# Editing a nanobody against a Salinivibrio GST N-terminal domain-containing protein

Target, a GST N-terminal domain-containing protein from Salinivibrio: MGVIRWILGKIILVVEALTKPKSPKLSAEQTQALERLSEQFTLYQFAACPFCVKVRQASRKLGLPLAVKDAKRDMAARQALEQGGGRIKVPCLRIEDDAGDTRWMYESDDIIAYLNQQTAPIINKI

Starting nanobody binder, numbered sequentially like the target: QVQLVESGGGLVQAEGSLRLSCLVSGDVDRIIEMGWYRQAPGKQREFVARINSYDYTQYADSVRGRFTISKDNSKKTLYLQMGSLQPEDTAVYYCRLDSQYSYWGQGTQVTVSS

Modelled complex:
């Protein structure tokens, strides 16, 4: 079991590396704005999780840096995810706004839709 | 145009209950999340509860166990069932929708008397 899962995990990571989206062409101002926006976000993940890969690839396509925490091996991250989000389930996006509100957003499709929503004013300004 | 219309607020005695509703009108692309926020006079707006499209819920600590958020997708309506109400729950309650944009309702007043 462990060897088979390890092999499947490596396959997933290889596929991710081979399918990386092209970096978007962004101005220096857009890049800086995305970096500031990214300070709100932390992706709680397992590295070889296909749904987590989906989120990472979407972030790359947007040119959005995305801090990650390993909820499998990092015990502090795992505990924060359980306490804050209520479940040890990945992917989960932690969103911290300037007013101190912390949101824990589960499900890769919702996370991607939210990242698209948040980045659109920066990217689509021409 | 997307509009959020809150209803169900009013005056209630302490330990009472109210159910707030928020009707979503207009075309929304994808509902990512909906939630309730509240603002007491002279205070900052604070988070109360949220629910996403997969029915995951989160609550502020001050309301956990007393309030229940739910939705009815067929009616495009968000609910907040408020139980064991206390005077400190007095505020204007706002509905929020995250979709292609973030939308806010106009608010409904909840007043809890002792």
């Amino acid at each position: 079991m462990g060897v088979i899962r390890w092999i499947l995990g490596k396959i997933i990571l290889v596929v991710e590396a081979l399918t990386k989206p092209k970096s978007p062409k962004l101005s220096a101002e857009q890049t800086q704005a995305l970096e500031r926006l990214s300070e709100q976000f932390t992706l709680y993940q397992f590295a070889a999780c296909p749904f987590c890969v989906k989120v990472r690839q979407a972030s790359r396509k947007l040119g959005l840096p995305l801090a990650v925490k390993d909820a499998k091996r990092d015990m502090a991250a795992r505990q924060a995810l359980e306490q804050g989000g209520g479940r040890i389930k990945v992917p989960c996006l932690r969103i911290e706004d300037d007013a101190g509100d912390t949101r824990w957003m589960y499900e890769s499709d919702d996370i991607i839709a939210y990242l698209n929503q948040q980045t659109a004013p920066i990217i689509n300004k021409i | 145009q997307v509009q959020l219309v809150e209803s169900g607020g009013g005056l209630v005695q302490a330990e009472g209950s109210l159910r707030l509703s928020c009707l979503v009108s207009g075309d929304v692309d994808r509902i990512i999340e909906m939630g309730w926020y509240r603002q007491a006079p002279g205070k900052q707006r604070e988070f109360v509860a949220r629910i996403n499209s997969y029915d995951y819920t989160q609550y502020a600590d001050s309301v956990r166990g007393r309030f229940t958020i739910s939705k009815d997708n067929s009616k495009k309506t968000l609910y907040l069932q408020m139980g064991s109400l206390q005077p400190e729950d007095t505020a204007v309650y706002y509905c929020r929708l995250d979709s292609q944009y973030s939308y806010w309702g106009q608010g409904t007043q909840v007043t809890v008397s002792s």

All structures and binding outcomes here are computed predictions, not measurements.

## Round 1

Q: Do E33W and Q100T help or harm the binder?

A: They harm predicted binding badly, and the starting design remains the running best. E33 in CDR1 forms a salt bridge with R103 on a target strand, while Q100 in CDR3 only grazes target Q117. The variant cannot be placed reliably. Trading the acid for bulky tryptophan is the likelier cause, though the edits are not tested separately.

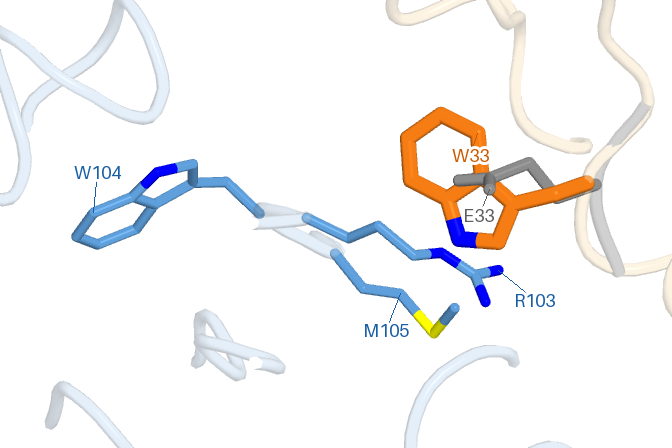
E33W, overlaid on the earlier pose, near target R103, W104 and M105, with the old side chain gray, the new one orange and the target blue. In every panel, a dashed line is a polar contact in that particular model; some don't hold up in repeat predictions, and the text doesn't count them.

## Round 2

Q: Would swapping the running best for the D98L, Q100S variant improve our design?

A: No, it is a predicted setback. D98 in CDR3 also forms a salt bridge with target R103, which leucine cannot do, and serine shortens the peripheral Q100. No dependable pose emerges, perhaps because that arginine again loses an acidic partner.

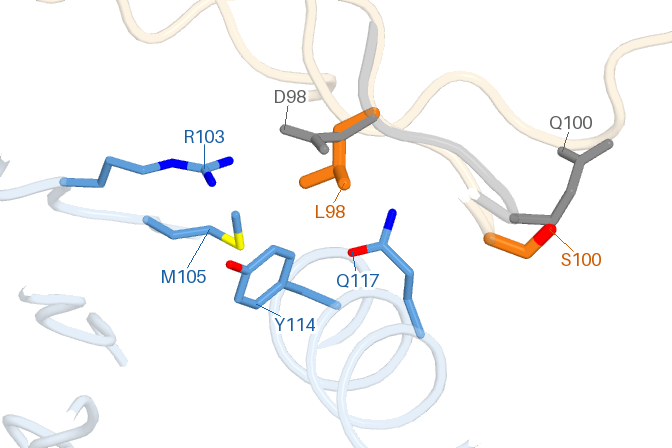
D98L and Q100S, overlaid on the earlier pose, near target R103, M105, Y114 and Q117.

## Round 3

Q: What consequence do Y56H and Q58L have for binding?

A: Predicted binding becomes much weaker. In CDR2, Y56 hydrogen-bonds to target R87, K89 and E107 and rests against R87 and Y106. Q58 lies against target W104 and hydrogen-bonds to its backbone. Histidine has less reach than tyrosine, and leucine's side chain cannot hydrogen-bond. Either could explain the variant's uncertain placement.

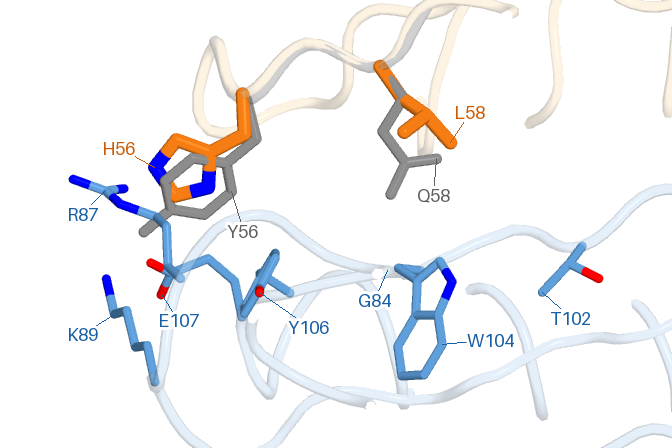
Y56H and Q58L, overlaid on the earlier pose, near target R87, K89, W104, Y106 and E107.

## Round 4

Q: Are Y54V and S102R a help or a harm?

A: A large predicted harm. Y54 in CDR2 leans on target E107 and D110, and S102 in CDR3 just brushes target Q117. One edit shrinks a contact residue, while the other adds length and charge at the rim. Without a trustworthy pose, we cannot say which matters.

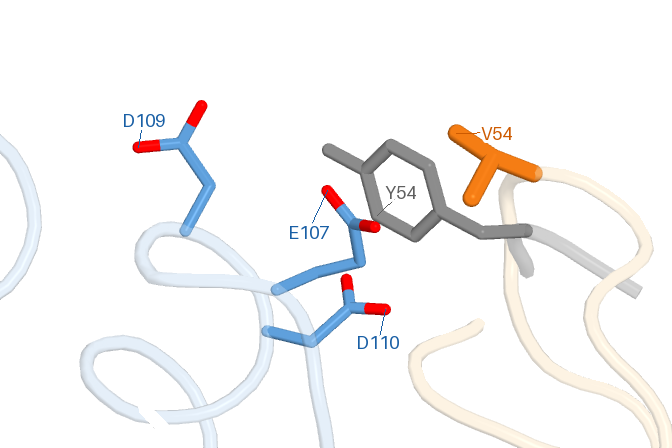
Y54V beside target E107, D109 and D110.

## Round 5

Q: Would the S53T, Y56G variant improve on the running best?

A: No, it is a major predicted setback, with no settled pose. S53 in CDR2 hydrogen-bonds to D110 on a target helix, and threonine keeps the hydroxyl but adds a methyl. Glycine removes everything Y56 lays against target R87 and Y106, which seems the larger disturbance.

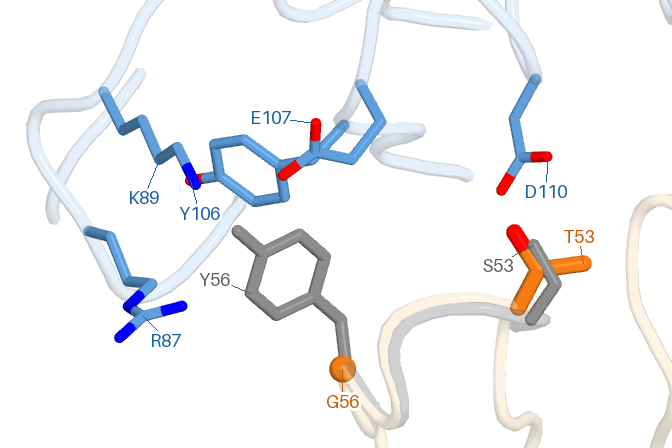
S53T and Y56G, overlaid on the earlier pose, near target R87, K89, Y106, E107 and D110.

## Round 6

Q: What do Y54A and Y56L do to binding?

A: Predicted binding becomes much stronger, and this variant is the new running best. A54 still touches target E107 but no longer D110. L56 gives up tyrosine's hydrogen bonds yet stays against target R87 and Y106, so those bonds appear dispensable here. Binder Q58 gains a hydrogen bond to the backbone of target G85. Smaller side chains may let CDR2 settle better, though neither edit can claim the credit alone.

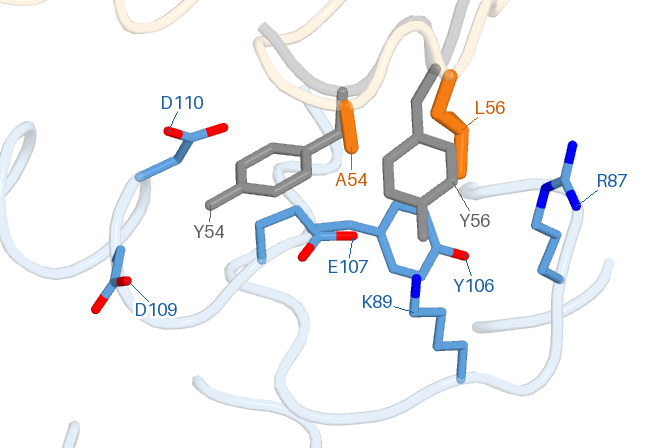
Y54A and Y56L near target R87, K89, Y106, E107 and D110.

## Round 7

Q: Do R50T and S102A help or harm?

A: They harm predicted binding severely, so the round 6 design stays. R50 in CDR2 lies against target R103 despite their shared positive charge, and binder S102 skims target Q117 and Q118. The variant finds no reliable position. The long arginine's contact may be worth more than its repulsion costs, but the second edit clouds that inference.

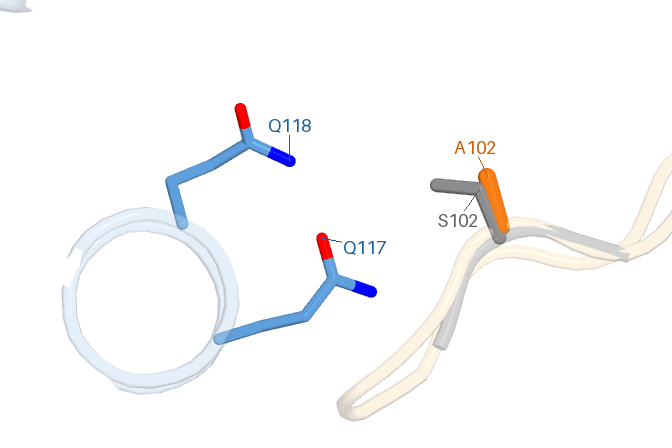
S102A, overlaid on the earlier pose, near target Q117 and Q118.

## Round 8

Q: Would switching to the Q58Y, S102L variant be an improvement?

A: No, it is a large predicted setback. Q58 hydrogen-bonds to the backbone of target G85 and W104, whereas tyrosine merely grazes them and Y106. Binder position 102 stays marginal. Binder D98 gains a hydrogen bond to target Q117, but A54 loses its contact with target E107, and L56 with R87. The ring probably fits poorly where the slender amide was, unsettling CDR2.

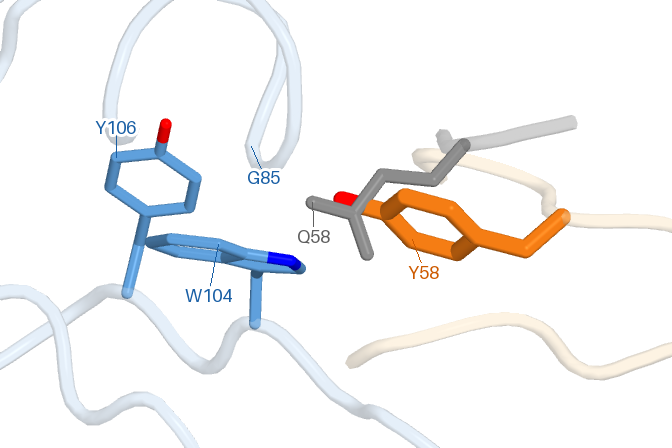
Q58Y near target G85, W104 and Y106.

## Round 9

Q: What consequence does S99A have for binding?

A: Predicted binding becomes stronger, and A99 joins the running best. This CDR3 residue hydrogen-bonds to target Q117 through its backbone, so the bond survives removal of the hydroxyl. Binder R30 also gains close contact with target D110. Alanine may spare the cost of burying a polar group, or subtly reposition the loop.

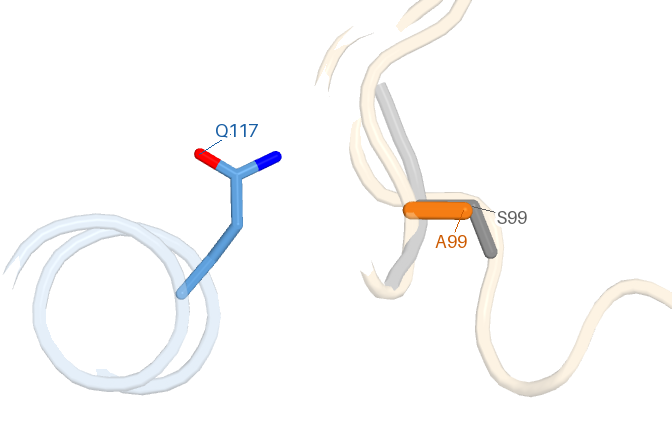
S99A beside target Q117.

## Round 10

Q: Do R30S and I32Y help the binder or harm it?

A: They do great predicted harm, leaving the round 9 design in place. In CDR1, R30 forms a salt bridge with target D110, and I32 nestles among target M105, D110, A113 and Y114. Serine removes the charge, and tyrosine may be too large for that mostly hydrophobic patch. The resulting pose is unreliable.

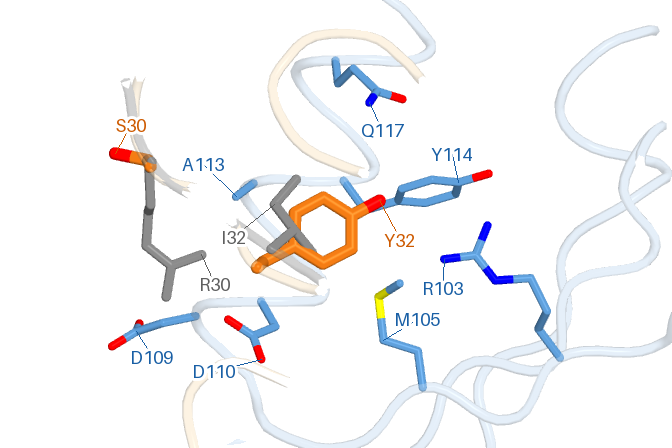
R30S and I32Y, overlaid on the earlier pose, near target M105, D110, A113 and Y114.

## Round 11

Q: Would swapping in the L56Y, Y101S variant improve our design?

A: Yes, it is a predicted improvement and becomes the running best. L56 at this stage rests on target R87. The restored tyrosine covers both R87 and Y106 and hydrogen-bonds to the backbone of target G85, a different partner from those it started with. In CDR3, S101 keeps Y101's backbone hydrogen bond to target Q117, which evidently needs no ring. The visible gains are at position 56, though neither edit is isolated.

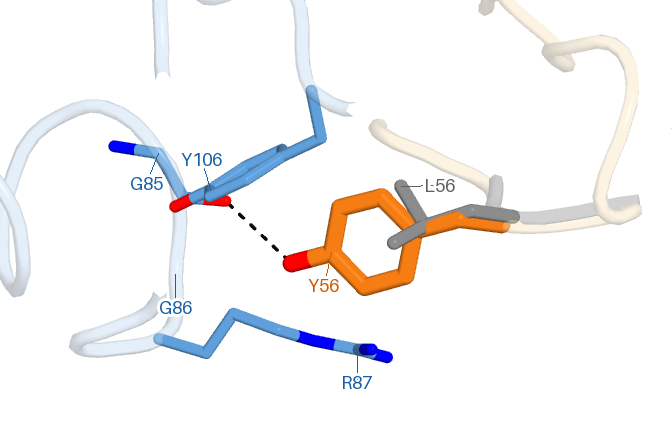
L56Y near target G85, G86, R87 and Y106.

## Round 12

Q: How do R96V and D98E affect binding?

A: Predicted binding becomes much weaker, and the round 11 design stays. In CDR3, R96 sits near the like charge of target R103, while D98 forms a salt bridge with R103 and hydrogen-bonds to target Q117. The edits remove a possible repulsion and keep the acid, yet yield no credible pose. Glutamate may be too long, or R96 may support the loop.

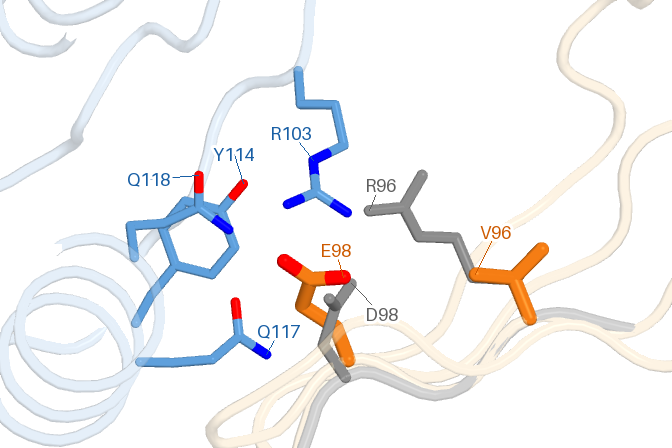
R96V and D98E, overlaid on the earlier pose, near target R103, Y114 and Q117.

## Round 13

Q: Are N52D and S101G helpful or harmful?

A: Very harmful, by prediction. N52 in CDR2 lightly touches target Y106, E107 and D110, but aspartate brushes only Y106, perhaps repelled by the acids. G101 loses the backbone hydrogen bond to target Q117, possibly because glycine loosens the loop. Binder R30 also loses contact with target D109, and Q58 its bond to target G85.

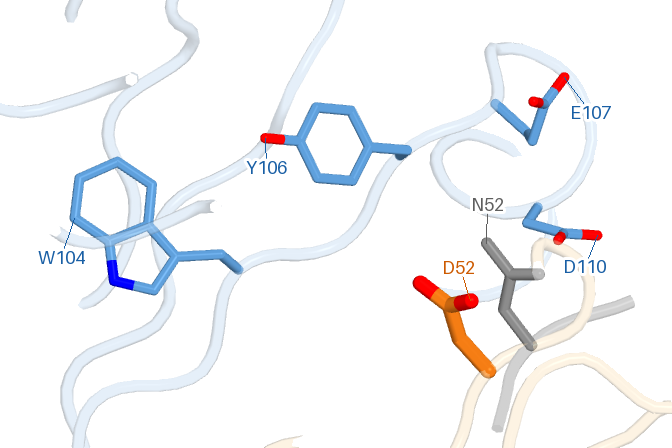
N52D near target W104, Y106, E107 and D110.

## Round 14

Q: Would the A99S, Q100Y variant make a better design than the running best?

A: No, it is a big predicted setback. The edits return a hydroxyl to position 99, whose backbone bonds to target Q117, and put a large ring at position 100, which hardly reaches that residue. The variant cannot be positioned with confidence, and either edit could be responsible.

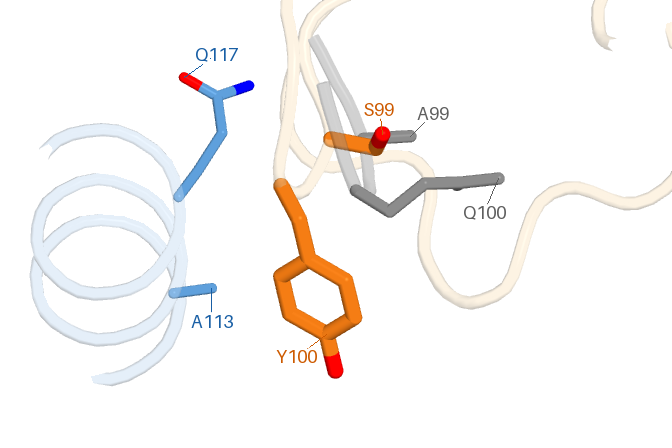
A99S and Q100Y, overlaid on the earlier pose, near target A113 and Q117.

## Round 15

Q: What consequence does A99S have on its own?

A: Predicted binding becomes much weaker. The backbone bond to target Q117 persists, but binder R30 loses its close fit against target D110, mirroring round 9. Alanine is thus favored over serine in both backgrounds, although the contacts do not fully explain so large an effect. Round 14's result need not be due to Q100Y.

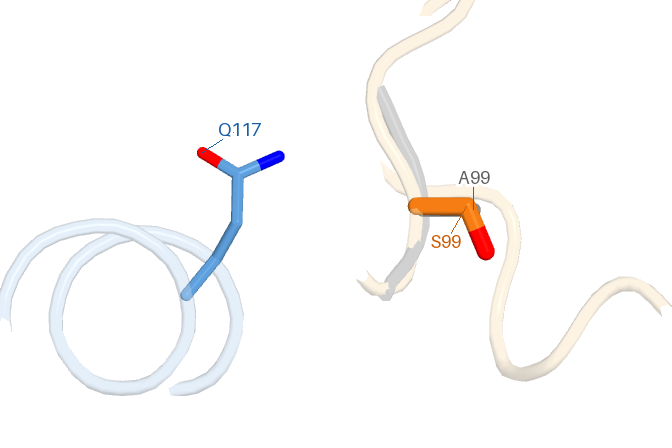
A99S beside target Q117.

## Round 16

Q: Do S53R and S101W help or harm?

A: They harm predicted binding greatly, and no firm pose results. Binder S53 hydrogen-bonds to target D110, and the backbone of S101 to target Q117. Arginine complements an acid in charge but may not fit in serine's space. Since position 101 has accommodated tyrosine, crowding at 53 is the more tempting explanation, though unproven.

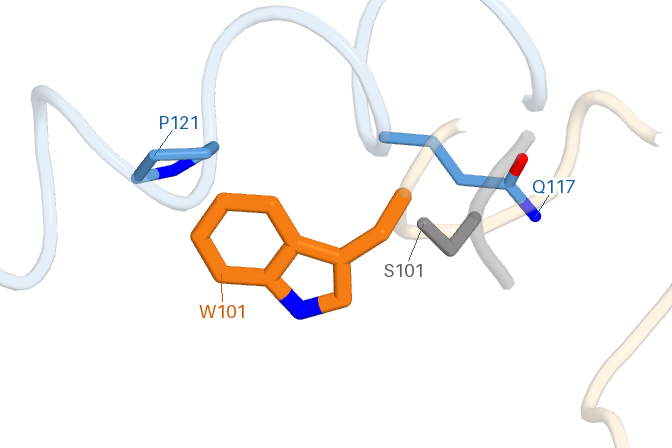
S101W near target Q117 and P121.

## Round 17

Q: Would trading the running best for the R30Q, I32H variant be an improvement?

A: No, it is a severe predicted setback. Binder R30 lies along target D109 and D110, and neutral glutamine cannot keep its salt bridge to D110. Histidine brings a polar ring where I32 meets target M105, A113 and Y114. Either mismatch could account for the doubtful pose.

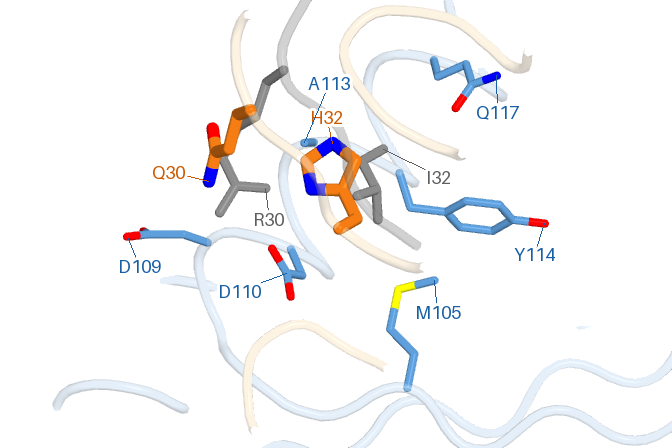
R30Q and I32H near target M105, D109, D110, A113 and Y114.

## Round 18

Q: What do I32Y and Q100F do to binding?

A: Predicted binding becomes much weaker, with no convincing pose. Rings replace the well-seated I32 and the marginal Q100 beside target Q117. Unlike in round 10, binder R30 is intact, which strengthens the suspicion that tyrosine crowds the patch around target A113. Still, I32Y is never tested alone.

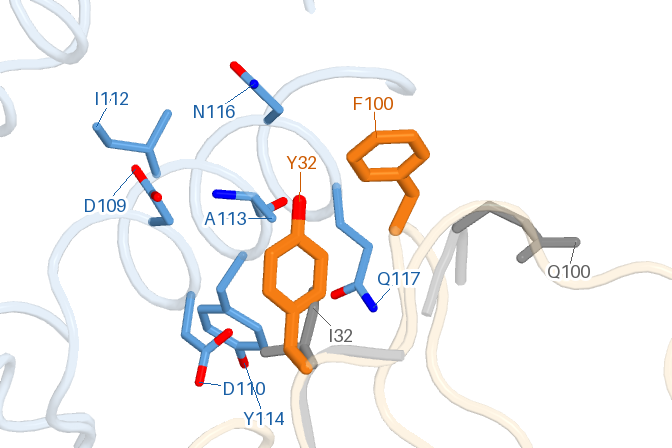
I32Y and Q100F, overlaid on the earlier pose, near target D110, A113, Y114 and Q117.

## The overall best design

The round 11 design is the best overall. It carries Y54A, S99A and Y101S, with position 56 back to tyrosine. Its modelled interface is confident, and its predicted binding is far better than the starting design's.

Final sequence: QVQLVESGGGLVQAEGSLRLSCLVSGDVDRIIEMGWYRQAPGKQREFVARINSADYTQYADSVRGRFTISKDNSKKTLYLQMGSLQPEDTAVYYCRLDAQSSYWGQGTQVTVSS

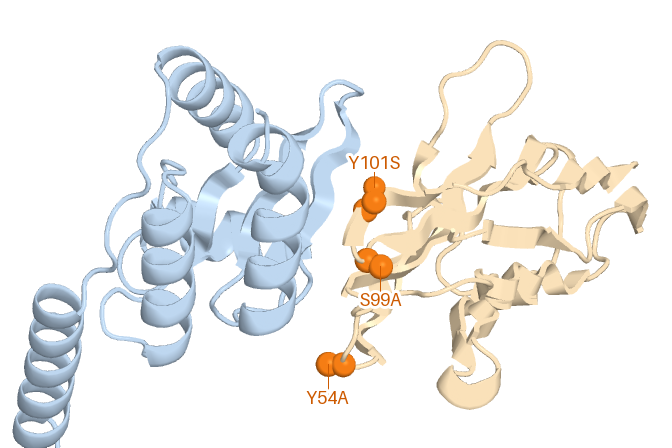
The final complex, with the target pale blue, the binder pale orange and side chains that differ from the start as orange spheres.

## What this target wants from a binder

The predictions favor complementary charges: binder E33 and short, acidic D98 at target R103, R30 at target D110, and R50 at target D101, which also hydrogen-bonds to framework Y37. They favor aliphatic I32 against target M105, A113 and Y114.

In CDR2, they favor a small hydroxyl at 53 for target D110, alanine at 54 beside target E107, and glutamine at 58 for the backbone of target G85 and W104. Position 56 suits tyrosine or leucine against target R87 and Y106. In CDR3, positions 99 and 101 reach target Q117 through their backbones, with alanine preferred at 99 and serine acceptable at 101.

The predictions discourage serine at 99, the best isolated finding. More tentatively, since the evidence comes from paired edits, they discourage broken salt bridges, rings at 32 or 58, an acid at 52, bulk at 53, glycine at 56 or 101, and removing R50 or R96 merely because a like charge lies nearby.